# Reading a minibinder's interface with muconolactone delta-isomerase

The starting design is an 81-residue minibinder that lays two helices and a leading loop against muconolactone delta-isomerase from Bacteroidota. The target sequence may represent just one domain of that protein.

Target: MKIKHLQFSILFVILLFSNTIFSQSNSNKMEQSGTPKAENRIQAILTLDMENIPSNFQEIIKHEQEVVAKWKAEGILESLFLRQTKNGAVLIFKGVDEEKVKELMVTLPLYKLKKSVEYFSLIKQF

Starting design: SYEAQKKGSKNIPKFKTSEALDFTYLFFRQQLKITEEILAEGKGLSPEELEELKENIKLLKRILKRLKKQKIKREEKEKNQ

Structure prediction before any mutation:
């Protein structure tokens, strides 16, 4: 059986989630309405419910990659982490307020599998 | 009285293509591998976090078992007509 062609697709998904590069020189973007300072971040902690995996899971993951890539290119998604002990992710947003982040999170394809999502306003120290 | 809908085990749909099934199997296989490596290292986890990790490993193993069963049935059907 050939597992190499399947590896290309799946490793690409996993590597994209783990491929977050943190750069401290990326603070040029200035304040949005309702955002007080450039050091402000919104953390979204997503927990997924995997009890009912949809039959279009592959399409969902592909679309998820496209959305995340768009947010990175727009400069509003600073970091994405896979959670170690639960199925889910932690997303760090920059230059957008919590209300906007809630709107963005609803557009994630995996949001349909949401078990919970928590939002925290943070001040980046370094 | 349908016993399949509310078990704590994961409901796995019937995938329409072998490609979608294989993708999903490998996705969760990689998640299990990563999670098991975290458990084996065990650094910096509280007792509660370790228990969550073990429960997640049980879930992932159930998902993979069901996906593998569907893969085998699909392969047998293709061979046997």
């Amino acid at each position: 059986m050939k597992i190499k062609h399947l590896q290309f697709s799946i490793l690409f998904v996993i590597l994209l989630f783990s491929n977050t590069i943190f750069s401290q020189s990326n603070s040029n973007k200035m304040e949005q309405s309702g955002t007080p300072k450039a050091e402000n971040r919104i953390q979204a902690i997503l927990t997924l419910d995997m009890e009912n995996i949809p039959s279009n899971f592959q399409e969902i993951i592909k679309h998820e990659q496209e959305v995340v890539a768009k947010w990175k290119a727009e400069g509003i998604l600073e970091s994405l982490f896979l959670r170690q002990t639960k199925n889910g992710a932690v997303l760090i947003f920059k230059g957008v307020d919590e209300e906007k982040v809630k709107e963005l999170m609803v557009t994630l394809p995996l949001y349909k599998l949401k078990k919970s999502v928590e939002y925290f306003s943070l001040i980046k120290q370094f | 009285s349908y016993e399949a809908q509310k078990k704590g085990s994961k409901n796995i749909p019937k995938f329409k293509t072998s490609e979608a099934l294989d993708f999903t199997y490998l996705f969760f296989r990689q998640q299990l591998k990563i999670t098991e490596e975290i458990l084996a290292e065990g650094k910096g986890l509280s007792p509660e976090e370790l228990e969550e990790l073990k429960e997640n490993i049980k879930l992932l193993k159930r998902i993979l078992k069901r996906l593998k069963k569907q893969k085998i049935k699909r392969e047998e059907k293709e061979k046997n007509q």

On the binder's first helix, F23, F27 and F28 cover a mostly hydrophobic surface that includes target V13, M50, I53, F57 and I61. The second helix meets a polar loop, where binder E52 forms a salt bridge with target K86 and binder N56 hydrogen-bonds to target N87. The leading loop rests beside target N52, I53 and S55.

All structures and outcomes here are model predictions, so experiments might tell a different story. Each round mutates the template, meaning the best design so far, and is judged against it. Residues belong to the binder unless marked as the target's.

## The first helix and its flanking loops

Q: Does L45Q, in the loop between the helices, improve recognition of the target?

A: No, predicted recognition is about the same. L45 only grazes target Q84 and T85, and glutamine makes no lasting contact, so there seems to be little to lose. The template keeps leucine.

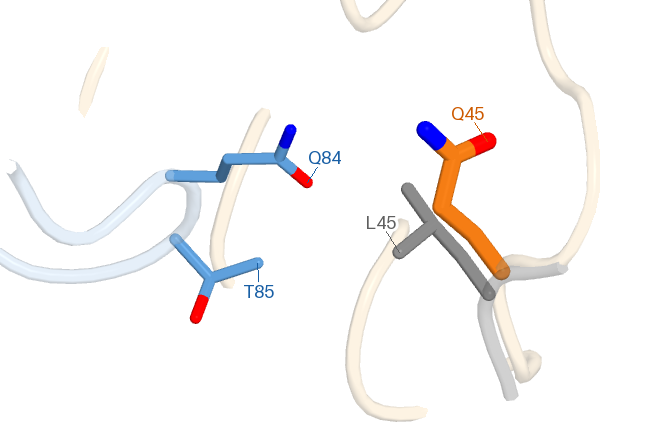
L45Q beside target Q84 and T85, with the old side chain in gray, the new one in orange and target residues in blue. Here and below, any dashes link polar atoms that lie close in one sampled model; the description keeps to bonds found in a majority of the models.

Q: How does E19A, on the first helix, alter the interaction?

A: The predicted interaction is greatly diminished, and E19 stays. The glutamate only brushes target Q58, yet the alanine variant cannot be placed reliably on the target. So light a contact does not explain so large a loss.

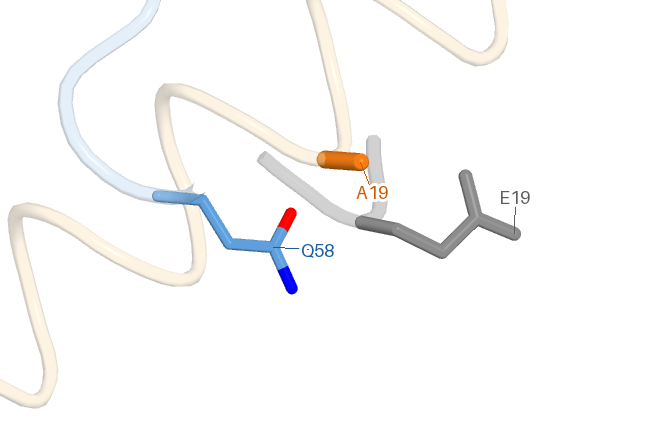
E19A near target Q58, with the variant laid onto the template's pose.

Q: Would F23A make a stronger or weaker binder?

A: Much weaker, by prediction. F23 nestles against target S9, V13, F57, Q58 and I61, while the alanine variant has no dependable binding position. A methyl group probably leaves a gap where the ring joined these surfaces.

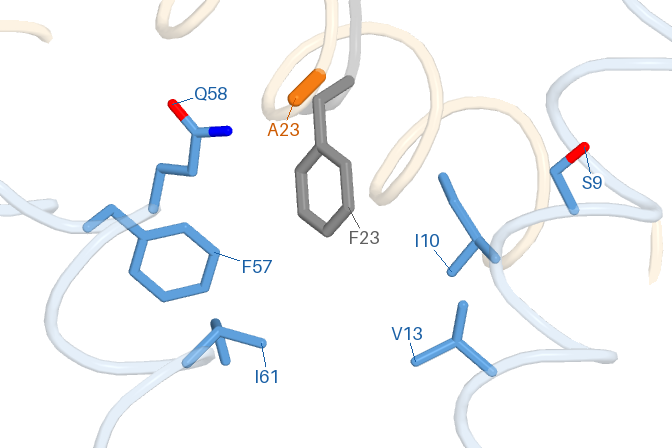
F23A among target S9, I10, V13, F57, Q58 and I61.

Q: Does F27L, one helical turn along, improve recognition?

A: No, computed recognition worsens sharply. F27 presses against target V13, F57 and I61, and with leucine the docking becomes uncertain. Since leucine is also hydrophobic, the ring's size or flat shape seems to matter.

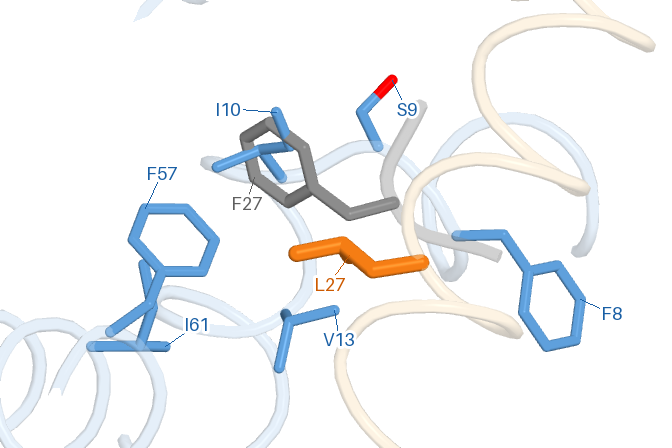
F27L with target F8, S9, I10, V13, F57 and I61.

Q: What do F15M and L26A together do to the interaction?

A: They greatly diminish it in the model, leaving no convincing bound arrangement. In the template, the leading loop's F15 rests on target S55, and the first helix's L26 on target L6 and I10. Lost packing at either site could be responsible.

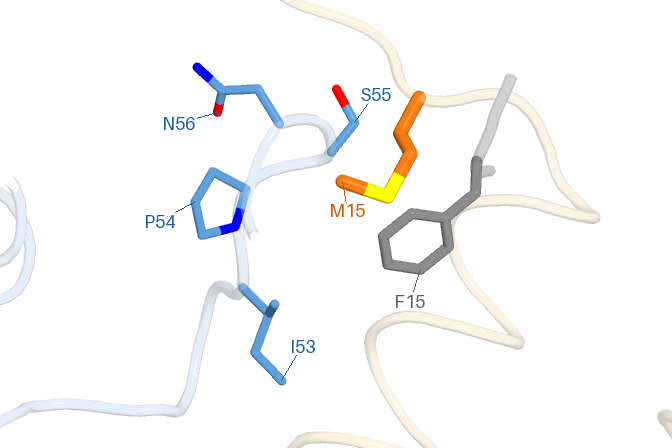
F15M overlaid on the template's pose, beside target I53, P54, S55 and N56.

## Across the hydrophobic patch and the polar loop

Q: With L26N on the first helix and N56R on the second, is the binder stronger or weaker?

A: Stronger, as predicted, and this pair becomes the template. N26 gives up leucine's contacts with target L6 and I10, and the binder shifts. R56 keeps a hydrogen bond to target N87, adds one to the backbone of target Q84, and lies against target K86 and N87. Arginine's reach may suit this loop, but neither mutation is tested alone.

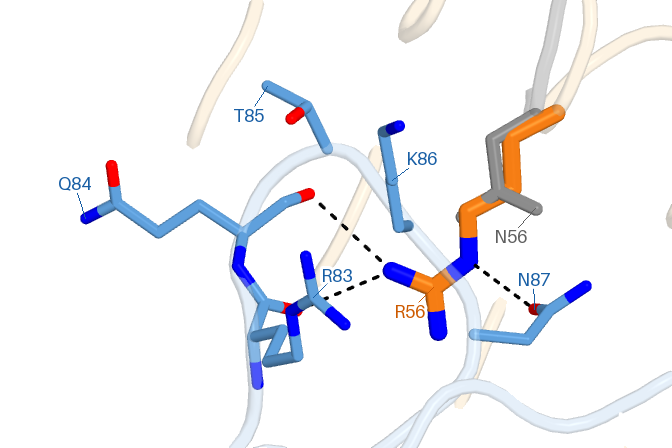
N56R beside target R83, Q84, T85, K86 and N87.

Q: Do N11Q and F23R improve recognition?

A: No, predicted recognition is far worse, with no settled position on the target. In the template, N11 hydrogen-bonds to target N52 and F23 sits against target Q58 and I61. A charge in place of the ring is a plausible culprit, though lengthening residue 11 may also hurt.

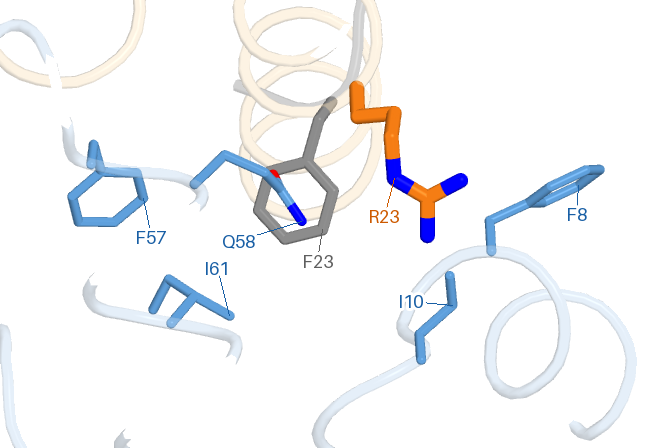
F23R with target F8, I10, F57, Q58 and I61.

Q: How does F23H alone change the interaction?

A: The modelled interaction is severely diminished. F23's packing against target Q58 and I61 gives way to an unreliable fit. Histidine keeps a ring but is smaller and more polar, suggesting that aromatic character alone is not enough.

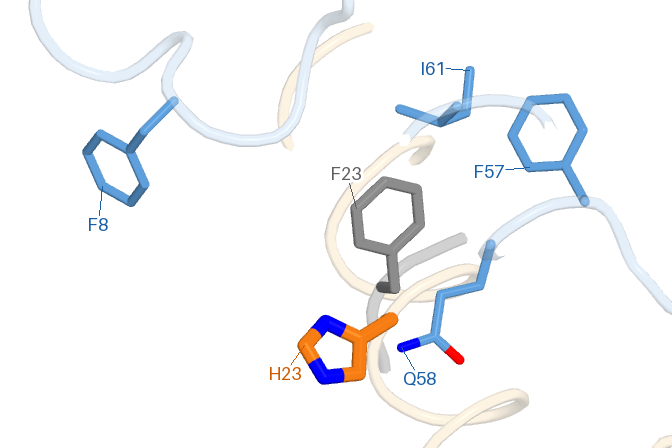
F23H with target F8, F57, Q58 and I61.

Q: Would L45R give a stronger or weaker binder?

A: Neither; predicted binding is comparable, and the template stands. Arginine hydrogen-bonds to target Q84, where leucine only skims target Q84 and T85. The new bond may barely repay the cost of pulling a flexible side chain away from water.

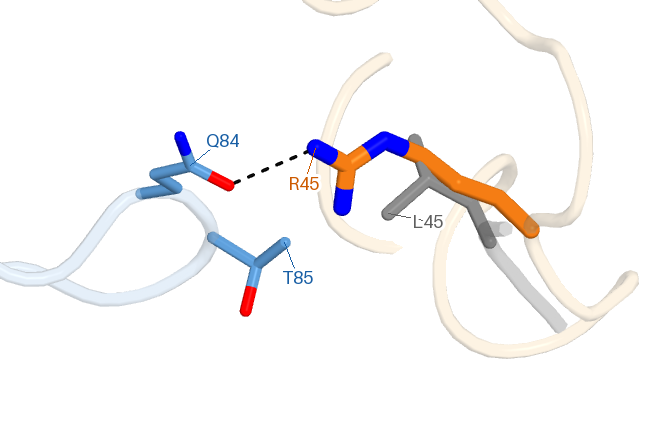
L45R beside target Q84 and T85.

Q: Do F28D and R56E help the binder recognize its target?

A: No, recognition is predicted to fall steeply, and no clear binding mode emerges. F28D puts a negative charge where a ring meets target M50, I53 and F57. R56E removes the hydrogen-bond donors serving target Q84 and N87. Either could be costly.

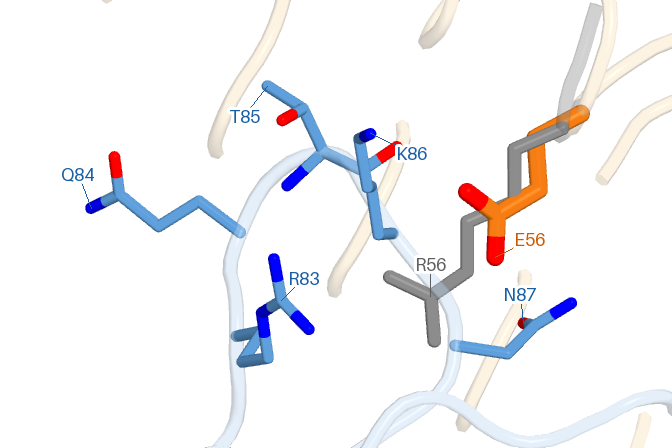
R56E laid onto the template's pose, with target R83, Q84, T85, K86 and N87.

Q: How does L60Y, on the second helix, alter the interaction?

A: The predicted interaction is enhanced, and Y60 joins the template. Leucine has no stable contact, whereas tyrosine hydrogen-bonds to target N87, presumably thanks to its longer reach and hydroxyl group. R56 loses its own bond to that residue but now leans on target T85 and bonds to its backbone, while E52 gains packing against target K86. The benefit may come from this whole rearrangement.

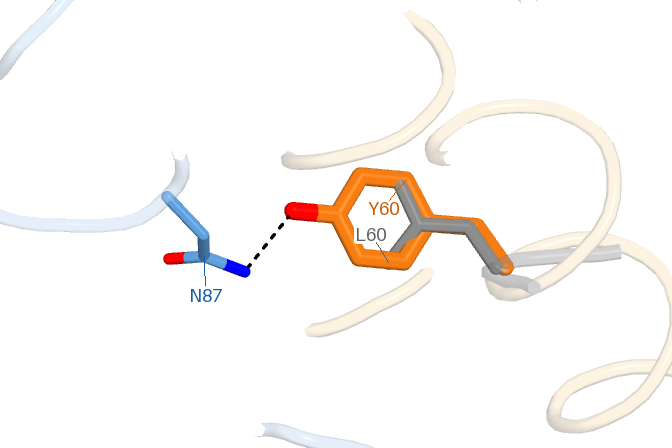
L60Y and target N87, with the old binder laid onto the new pose.

## The leading loop and both helices

Q: If A20D is made on the first helix, is binding stronger or weaker?

A: Weaker in the model, so A20 stays. Alanine and aspartate both make only glancing contact with target Q58. Aspartate is less favorable in helices and adds charge beside E19, but the contacts themselves offer no explanation.

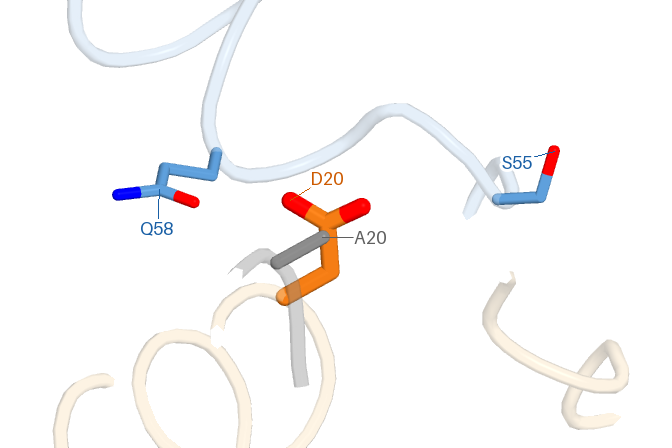
A20D near target S55 and Q58.

Q: Does pairing A20D with R56N improve recognition?

A: No, computed recognition worsens. D20 skims target S55 and Q58. R56 bonds to the backbone of target Q84, T85 and K86 and packs along that loop; the shorter N56 keeps the backbone bond to target T85 and adds a bond to target N87. Because A20D hurts on its own, the loss cannot be pinned on R56N.

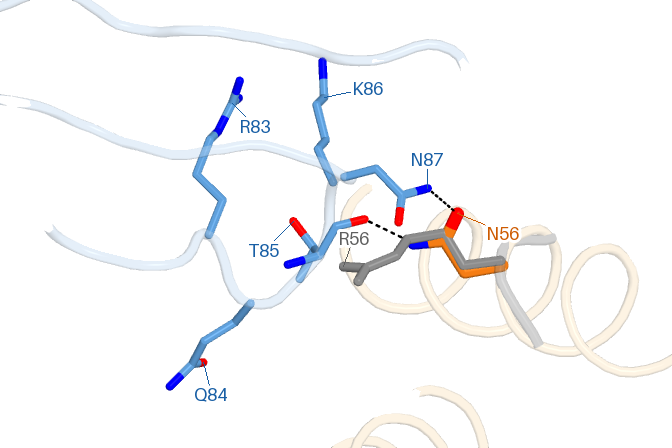
R56N with target R83, Q84, T85, K86 and N87.

Q: How do Q5K and P13L, both in the leading loop, affect the interaction?

A: It is predicted to diminish, and neither is kept. K5 loses a faint contact with target E51. P13 fits against target I53, P54 and S55, but leucine only grazes the first two, and F28 loses touch with target M50. Proline's rigidity may help shape this loop, though the pair leaves that unproven.

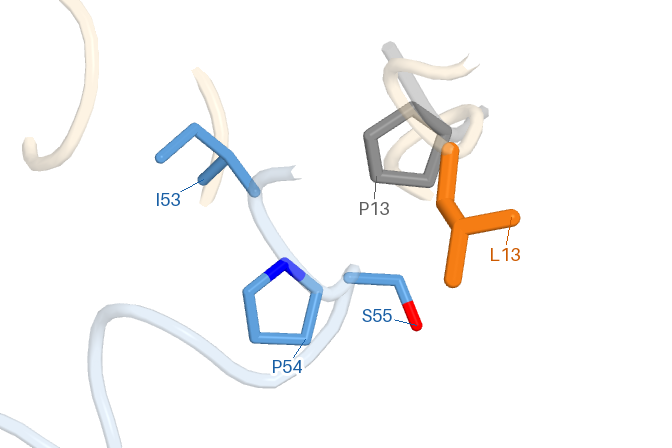
P13L beside target I53, P54 and S55.

Q: Would T35A, on the first helix, together with R56N make a stronger or weaker binder?

A: Stronger, by prediction, and both enter the template. Residue 35 has no steady contact before or after. N56 again trades arginine's broad contacts for bonds to target N87 and the backbone of target T85. Meanwhile, E52 gains packing and a hydrogen bond with target T85, and Y60 settles against target N87. Alanine may steady the helix, or asparagine may make room for its neighbors, but neither earns sole credit.

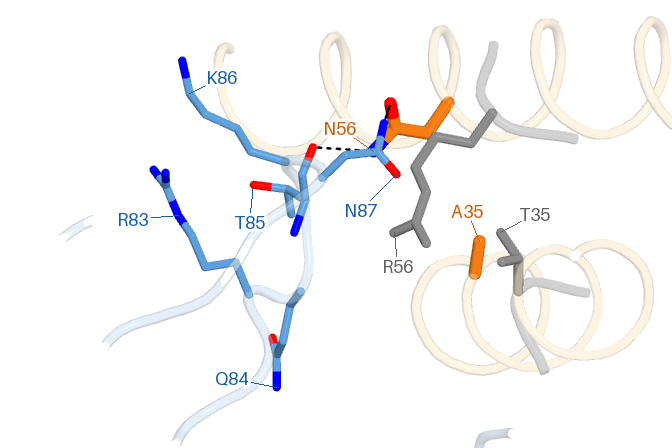
R56N and T35A, shown with target R83, Q84, T85, K86 and N87.

## The second helix and its partners across the interface

Q: Do F23N and E52L improve recognition?

A: No, modelled recognition is far worse, and the binder's placement becomes doubtful. F23N swaps the ring against target Q58 and I61 for a small amide. Leucine cannot supply E52's salt bridge to target K86 or its hydrogen bond to target T85. Both changes look chemically mismatched.

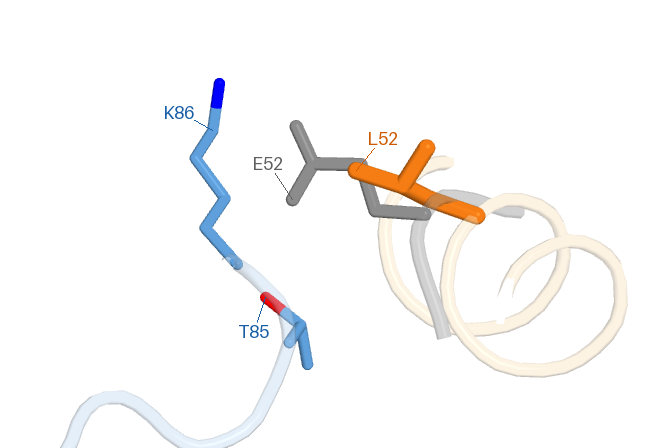
E52L overlaid on the template's pose, beside target T85 and K86.

Q: What happens to the interaction with N11L and Y60N?

A: It is expected to weaken greatly, with no trustworthy pose remaining. N11 now only brushes target E51, N52 and I53, while Y60 both bonds to and rests on target N87. Asparagine may be too short to take tyrosine's place, although N11L could contribute.

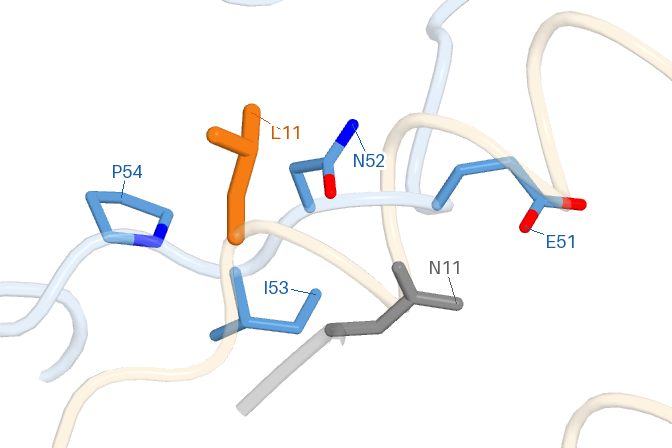
N11L laid onto the template's pose, near target E51, N52, I53 and P54.

Q: Would N56F with Y60F bind more strongly or more weakly?

A: Far more weakly, according to the model, which finds no secure fit. Phenylalanine side chains cannot make the hydrogen bonds that N56 and Y60 offer the target's loop at T85 and N87. Those lost bonds, or crowding at position 56, may explain the drop.

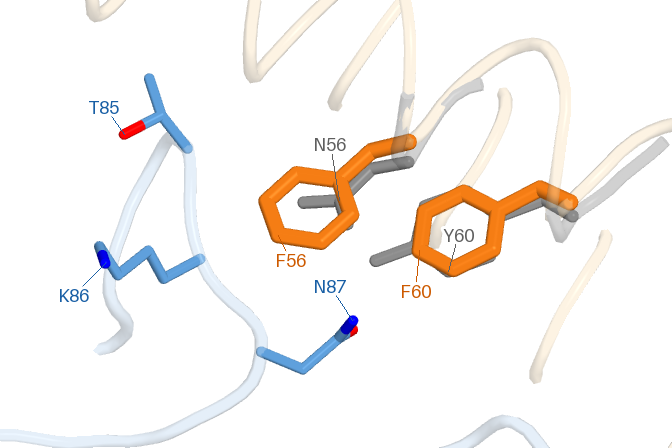
N56F and Y60F overlaid on the template's pose, with target T85, K86 and N87.

Q: Do F23I and L53T improve recognition?

A: No, predicted recognition worsens greatly, so the template stands. I23 still meets target Q58 but loses target I61, and T53 only grazes target T85, where leucine sat snugly. I63 also loses target I53. New contacts, from F15 to target F57 and A20 to target Q58, apparently fail to compensate for the smaller side chains.

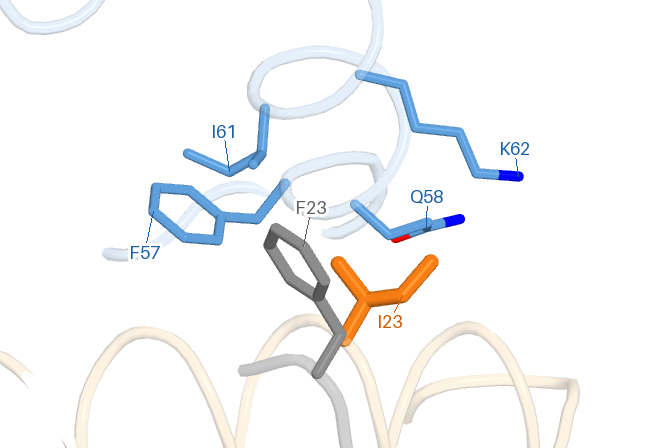
F23I with target F57, Q58, I61 and K62.

## What this target wants from a binder

The best design overall carries L26N, T35A and L60Y, with position 56 back at its original asparagine. It is predicted to bind far better than the start, and its interface is modelled with confidence.

Final design: SYEAQKKGSKNIPKFKTSEALDFTYNFFRQQLKIAEEILAEGKGLSPEELEELKENIKLYKRILKRLKKQKIKREEKEKNQ

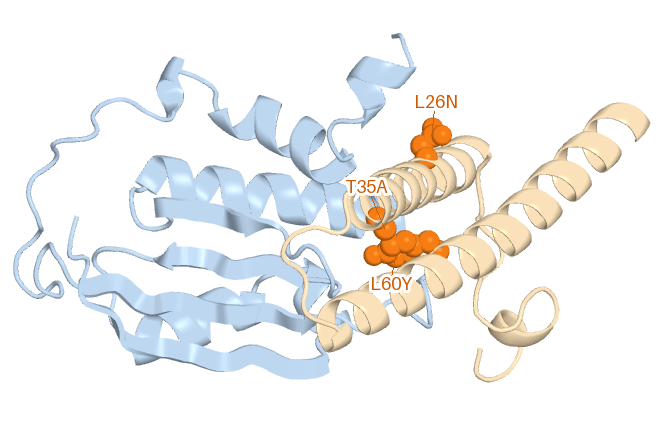
The whole final complex, with the target in pale blue, the binder in pale orange and side chains that differ from the start as orange spheres.

The predictions favor large nonpolar rings against the target's hydrophobic patch around I53, F57 and I61. Single mutations make that case for binder F23 and F27, while support for F28 comes from its contacts and a paired change. Smaller, polar or charged replacements are best avoided here.

At the target's Q84 to N87 loop, they favor well-placed polar groups: glutamate at binder position 52 for target T85 and K86, asparagine at 56 (arginine also serves in some templates), and tyrosine at 60 for target N87. Only the tyrosine's benefit is isolated, but every variant that puts a purely nonpolar side chain in place of one of these fares badly.

Around the edges, the predictions favor keeping E19 and, less certainly, P13, and avoiding aspartate at 20. Position 45 tolerates leucine, glutamine or arginine, and an extra hydrogen bond there brings no computed gain.